Interface edits in a nanobody against an archaeal Lrp/AsnC family regulator

An arginine projecting from a helix is the most distinctive residue of this site on the target, an archaeal transcriptional regulator of the Lrp/AsnC family. The site also includes nonpolar helix residues and a strand. The binder is a nanobody (VHH), and numbering runs sequentially along each chain.

Target sequence: MLSAYVLINTEAGKEKEVLDSLNSNDSVVDVSIVYGQYDLIAKVFLDDASDLPSFIMETIRPIGGITGTSTLLAAYDPSSA

Starting binder: QVQLQESGGGLVQAGGSLRLSCAASGTFLFDNYHGWYRQAPGKERELVAGIDEDDGTKYADSVKSRFTISRDNAKNTVYLQMNSLKPEDTAVYYCAALDVDEGMEDYWGQGTQVTVSS

Initially, binder Tyr37, Ala96, Asp106 and Trp108 surround target Arg61, while the CDR3 loop makes backbone hydrogen bonds to target Thr69 and Thr71. All structures and outcomes here are computed predictions, not measurements. Each round edits the best design so far, and edits are carried forward only where stated.

(1) The Gly50→Leu/Asp106→Asn variant is predicted to be detrimental to binding. Binder Asp106 lies against target Ile56, forms a salt bridge with target Arg61 and pairs with the strand backbone, whereas Gly50 only grazes target Met57. The variant has no reliable docking. Losing the negative charge is a plausible cause, although the added leucine could also interfere.

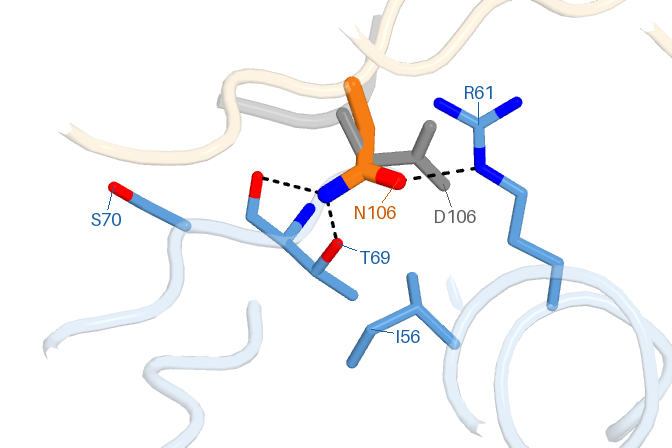
Asp106→Asn, with the old side chain gray, the new one orange, and target Ile56, Arg61, Thr69 and Ser70 blue. Here and below, any dashes link polar atoms that lie close in one sampled model; a bond that most other predictions lack is treated as absent in the text.

(2) Once Tyr33→Trp/His34→Tyr is made, the binder is expected to grip more loosely than the starting design. In CDR1, Tyr33 rests on target Pro53 and Met57, and His34 has only marginal contact. With both rings enlarged, the binder's placement becomes uncertain, perhaps through crowding.

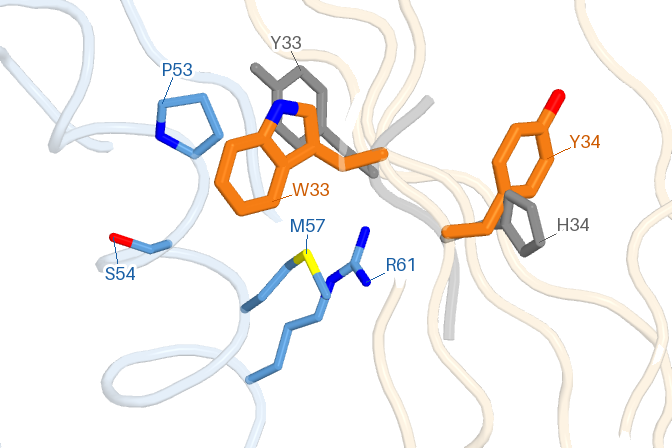
Tyr33→Trp/His34→Tyr beside target Pro53, Met57 and Arg61.

(3) For the binder carrying Tyr33→Val/Ala96→Gln, modelled association is disfavored relative to the start. Valine removes the ring lying on the target helix, and glutamine lengthens a small side chain directly against target Arg61. No dependable complex emerges to show which matters more.

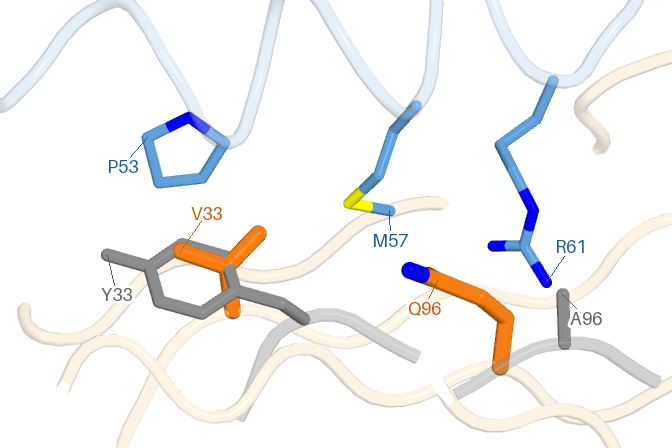
Tyr33→Val/Ala96→Gln with target Pro53, Met57 and Arg61.

(4) Ile51→Val/Ala97→Lys makes the nanobody bind worse in the prediction. The original residues only brush target Met57 and Arg61, respectively, yet the variant cannot be placed with confidence. A long, positive side chain near the target arginine may be unfavorable.

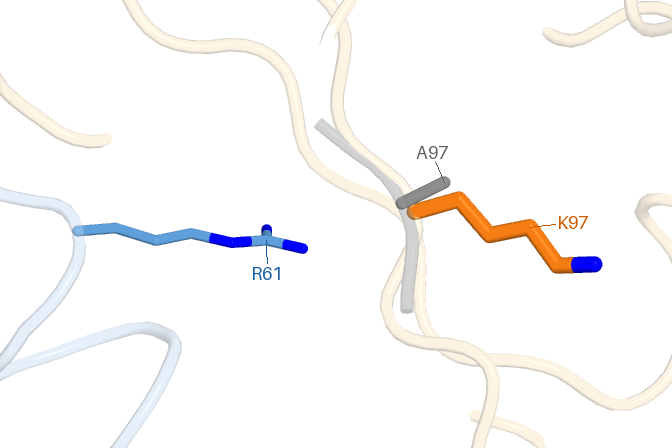
Ala97→Lys near target Arg61.

(5) Given Tyr33→Ile/Leu98→Tyr, the variant is expected to fall short of the starting design. Both original side chains lean on target Pro53, and the edited binder has no well-defined position. Reshaping both partners of that proline may spoil their nonpolar fit.

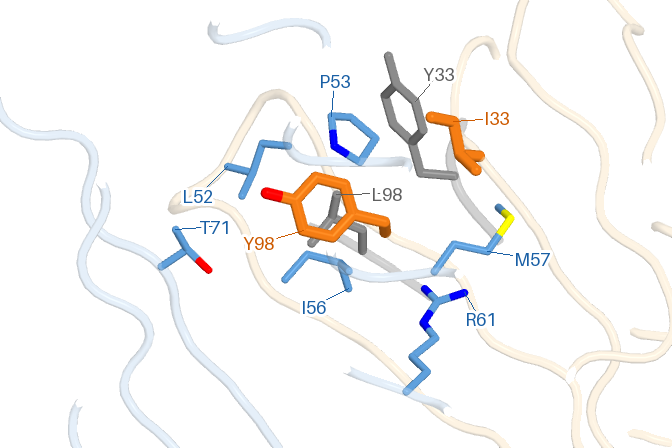
Tyr33→Ile/Leu98→Tyr with target Pro53, Ile56 and Met57.

(6) The Lys58→Arg/Glu105→His pair is predicted to be inconsequential. Binder Arg58 preserves the salt bridge to target Glu58, and His105 retains a hydrogen bond to target Ser70. These conserved interactions may explain the tolerance, although binder Gly103 and Met104 lose some contact with the strand. The starting design is retained.

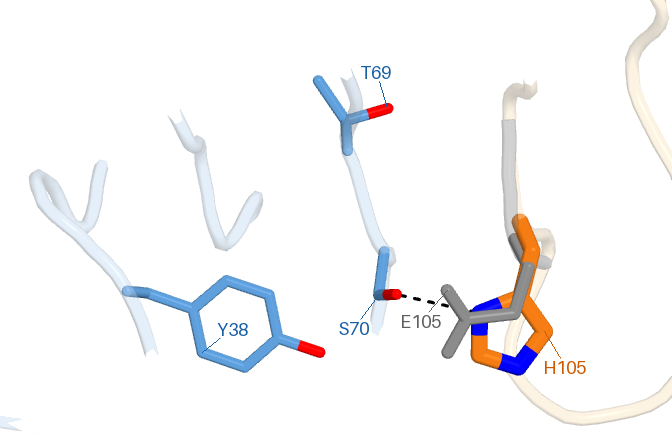
Glu105→His beside target Tyr38, Thr69 and Ser70.

(7) With Met104→Tyr/Glu105→Lys in place, the modelled grip is about as tight as at the start. Binder Tyr104 keeps methionine's contacts with target Leu52 and Thr71 and also reaches target Leu73, while Lys105 gives up the hydrogen bond to target Ser70. Gain and loss may cancel, or both may be minor.

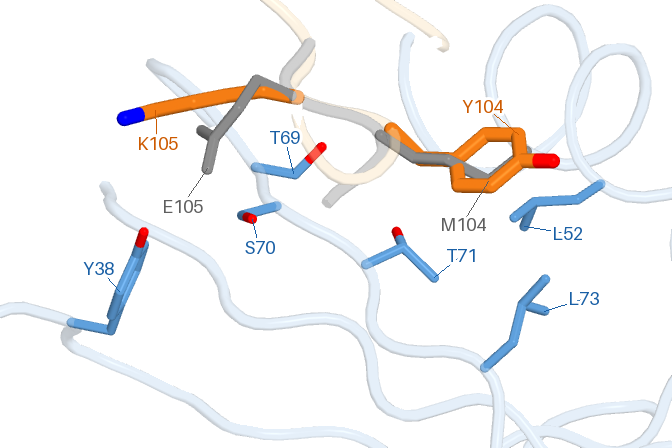
Met104→Tyr/Glu105→Lys with target Leu52, Ser70, Thr71 and Leu73.

(8) For Ala96→Lys/Met104→Thr, predicted association is less favorable than for the starting design. Lysine brings bulk and like charge to a position touching target Arg61, while threonine shortens the side chain that reached target Leu52. Either could account for the absence of a reliable bound arrangement.

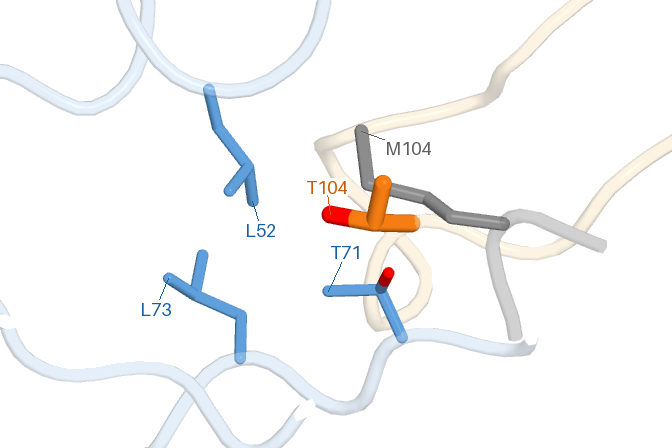
Met104→Thr near target Leu52, Thr71 and Leu73.

(9) Asp52→Asn/Met104→Trp improves predicted binding, and both edits are carried forward. Binder Trp104 spreads across target Leu52, Pro53, Thr71 and Leu73 while keeping its backbone hydrogen bond. Binder position 52 goes from no steady contact to grazing target Met57. The broad indole plausibly suits this largely nonpolar patch, though neither edit is tested alone.

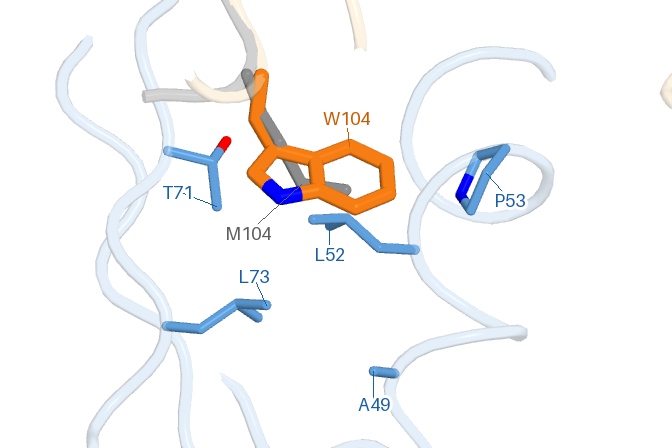
Met104→Trp with target Leu52, Pro53, Thr71 and Leu73.

(10) Given Tyr33→Gly/Gly103→Asp, the variant is expected to surpass the round 9 design, and replaces it. Binder Gly33 lacks the ring but keeps its backbone hydrogen bond to target Arg61, and binder Asn32 and Tyr37 now cover target Pro53 and Met57, respectively. Position 103, previously marginal, makes backbone hydrogen bonds to target Ser70 and Thr71. Meanwhile, Trp104 loses its backbone bond and Asp106 leaves target Ile56. The interface appears to resettle, with neighbors filling in for the tyrosine.

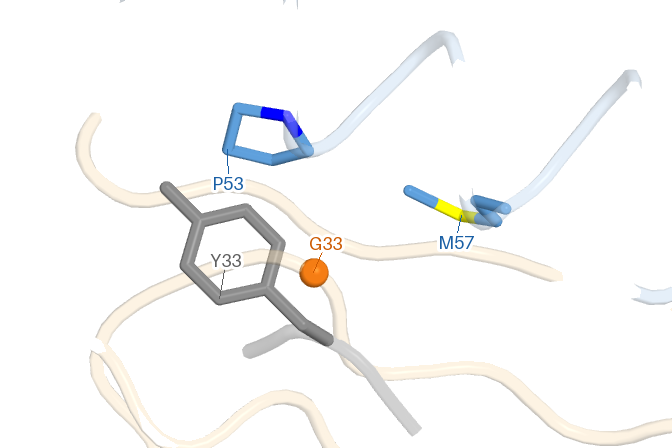
Tyr33→Gly beside target Pro53 and Met57.

(11) The Gly35→Thr/Asp106→Glu pair is predicted to be strongly detrimental. Binder Gly35 skirts target Arg61 and Asp106 forms the salt bridge to it, but the variant has no trustworthy docking. Since glutamate preserves the charge, extra length at 106 or extra bulk at 35 is the likelier problem.

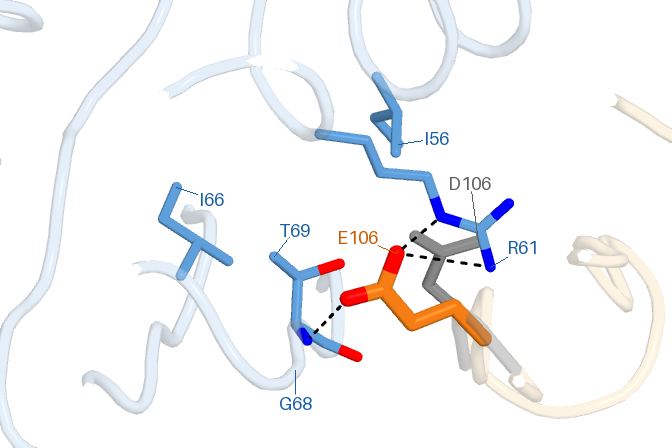
Asp106→Glu with target Ile56, Arg61 and Thr69.

(12) Once His34→Tyr/Asp103→Glu is made, the binder is expected to hold far more loosely than the best design so far. Binder His34 scarcely meets the helix, and Asp103 bonds to the strand through its backbone, so the contacts do not explain why placement becomes uncertain. Tyrosine at 34 also accompanies the loss in round 2.

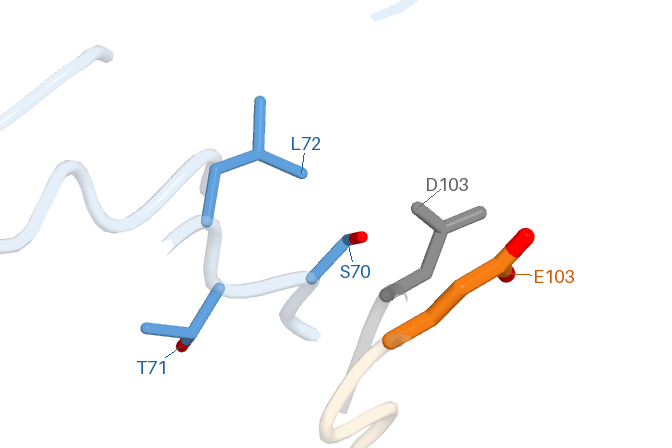
Asp103→Glu beside target Ser70, Thr71 and Leu72.

(13) For the binder carrying Gly50→Ser/Ala97→Tyr, computed association is heavily disfavored. The original residues lightly touch target Met57 and Arg61, respectively, and the variant yields no convincing complex. Together with rounds 1 and 4, this suggests little spare room at one or both positions.

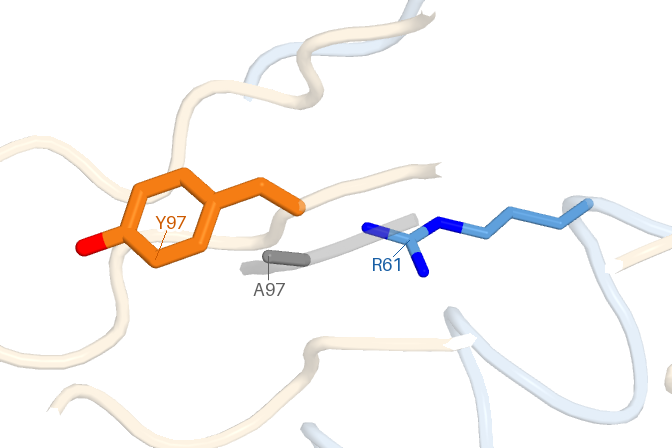
Ala97→Tyr near target Arg61.

(14) Val100→Leu/Glu105→Tyr makes predicted binding worse. Binder position 100 has no steady contact before or after, while Tyr105 settles against target Ser70, which glutamate only grazes in the best design so far. The contacts offer no clear reason for the decline.

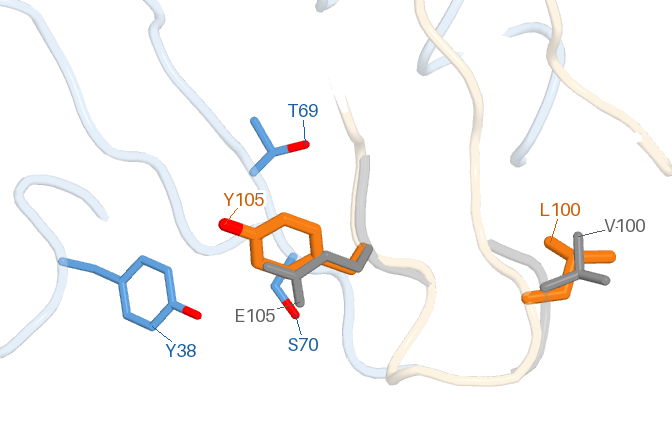
Val100→Leu/Glu105→Tyr with target Tyr38, Thr69 and Ser70.

(15) Given Asn32→Asp/Glu105→Lys, the variant is expected to outperform the best design so far, and both edits are kept. Binder position 32 still rests on target Pro53, and 105 remains at the fringe of the strand. Asp103 loses its bond to target Ser70, and Trp104 withdraws from target Pro53 and Thr71. These changes do not explain the gain, though redistributed charge might contribute.

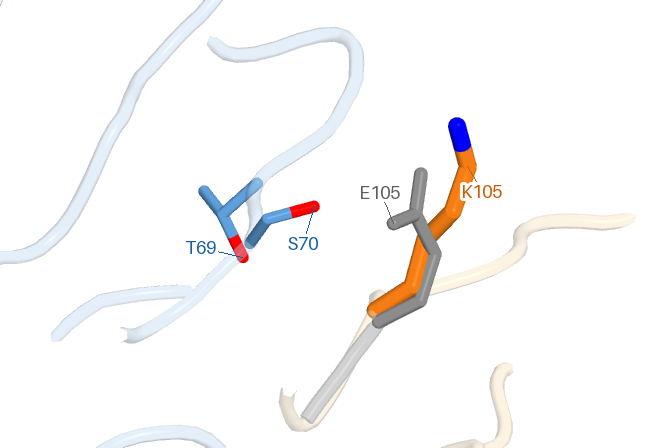
Glu105→Lys beside target Thr69 and Ser70.

(16) The His34→Asn/Val100→Ser pair is predicted to be beneficial and is carried forward. Binder position 34 still grazes target Met57 but no longer target Arg61, and 100 stays without steady contact. Trp104 regains target Pro53 while leaving target Leu73, and binder Leu47 parts from target Met57. The benefit of these smaller, polar residues is probably indirect.

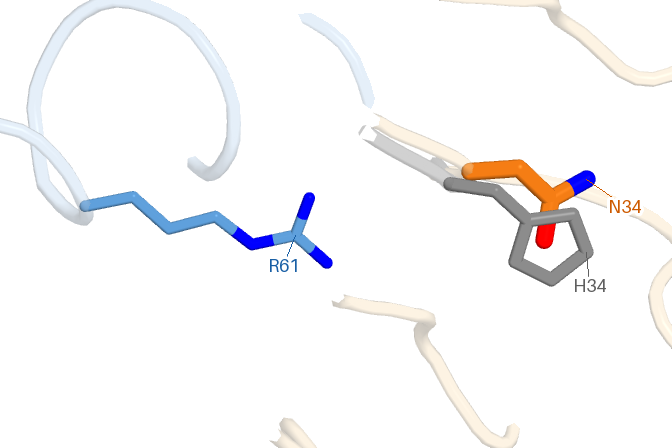
His34→Asn with target Arg61.

(17) After Asp32→Leu/Lys58→Tyr, the modelled grip is much looser than that of the round 16 design. Binder Tyr58 loses both the packing and the salt bridge that lysine made with target Glu58, and Leu32 hardly reaches target Pro53. The broken charge pair is a likely contributor, consistent with the tolerance of arginine in round 6.

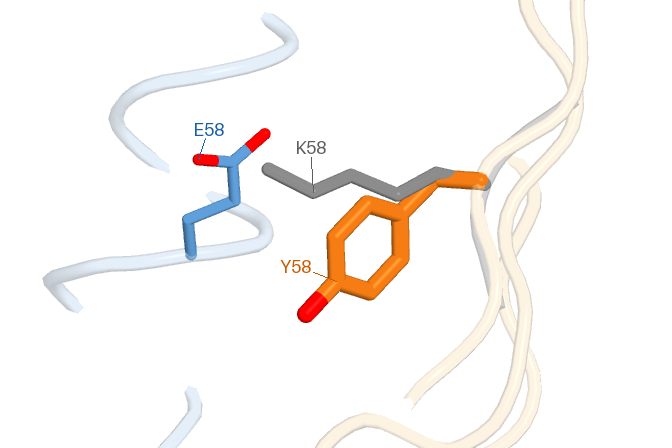
Lys58→Tyr with target Glu58.

(18) For the binder carrying Gly33→Tyr/Asp103→Gly, predicted association is strongly disfavored relative to the best design so far. This reversal of round 10 returns the ring to target Pro53 and Met57 and restores several CDR3 contacts with the strand. However, binder Tyr37 loses its hydrogen bond to target Arg61, and binder positions 32, 58 and 103 lose packing against target Pro53, Glu58 and Leu72, respectively. The recovered contacts may displace more useful ones.

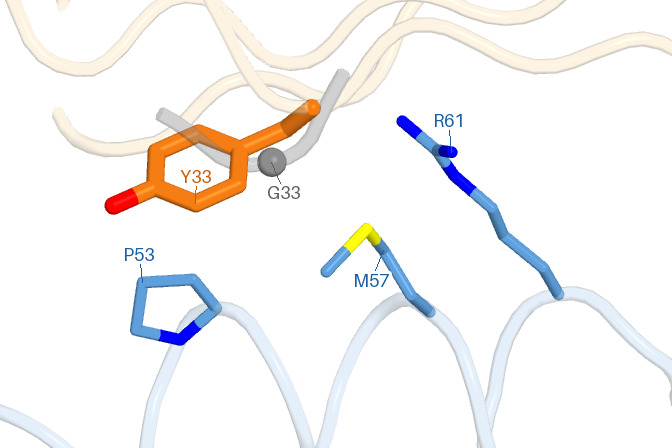
Gly33→Tyr beside target Pro53, Met57 and Arg61.

(19) Ala96→Tyr/Asp103→Ser makes the nanobody bind far worse in the prediction. Binder Ala96 sits against target Arg61 and Asp103 against target Leu72, and the variant has no reliable placement. Crowding at 96 would also fit rounds 3 and 8, although the serine may contribute.

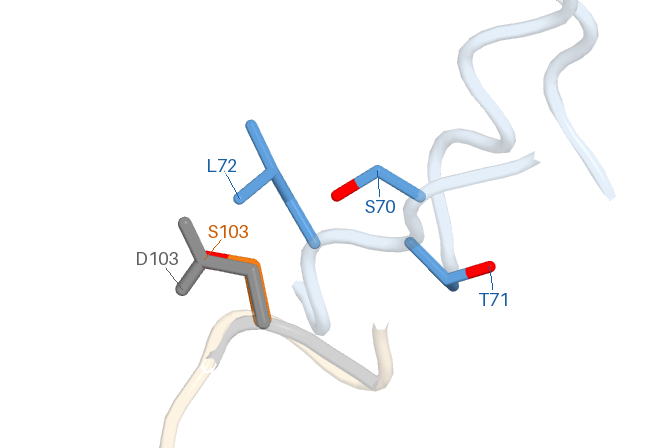
Asp103→Ser with target Ser70, Thr71 and Leu72.

The best design overall comes from round 16 and is predicted to bind far better than the start. It carries Asn32→Asp/Tyr33→Gly/His34→Asn/Asp52→Asn/Val100→Ser/Gly103→Asp/Met104→Trp/Glu105→Lys.

Final binder: QVQLQESGGGLVQAGGSLRLSCAASGTFLFDDGNGWYRQAPGKERELVAGINEDDGTKYADSVKSRFTISRDNAKNTVYLQMNSLKPEDTAVYYCAALDSDEDWKDYWGQGTQVTVSS

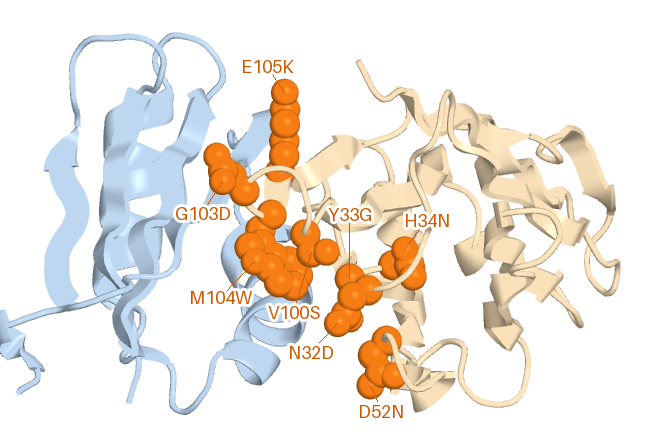
The final complex, with the target pale blue, the binder pale orange and side chains that differ from the start as orange spheres.

Because all edits come in pairs, preferences at single positions remain inferences. The predictions favor a close enclosure of target Arg61, built from binder Asp106 for charge, Tyr37 and Trp108 for aromatic packing, a small Ala96 and the backbone of Gly33. They also favor a positive residue at binder 58 opposite target Glu58, and nonpolar cover from Leu98 and Trp104 over target Leu52, Pro53 and Ile56. Binder Asp32 adds contact with that proline, while the backbones of Asp103 and Asp106 pair with target Thr71 and Thr69.

The predictions prefer binder Gly33 with Asp103 to the original pair, and accommodate small polar residues at 34 and 100 and lysine at 105. They weigh against enlarging binder Gly35, Gly50, Ala96 or Ala97, placing tyrosine at 34, 58 or 105, and replacing Asp103 or Asp106, even with glutamate.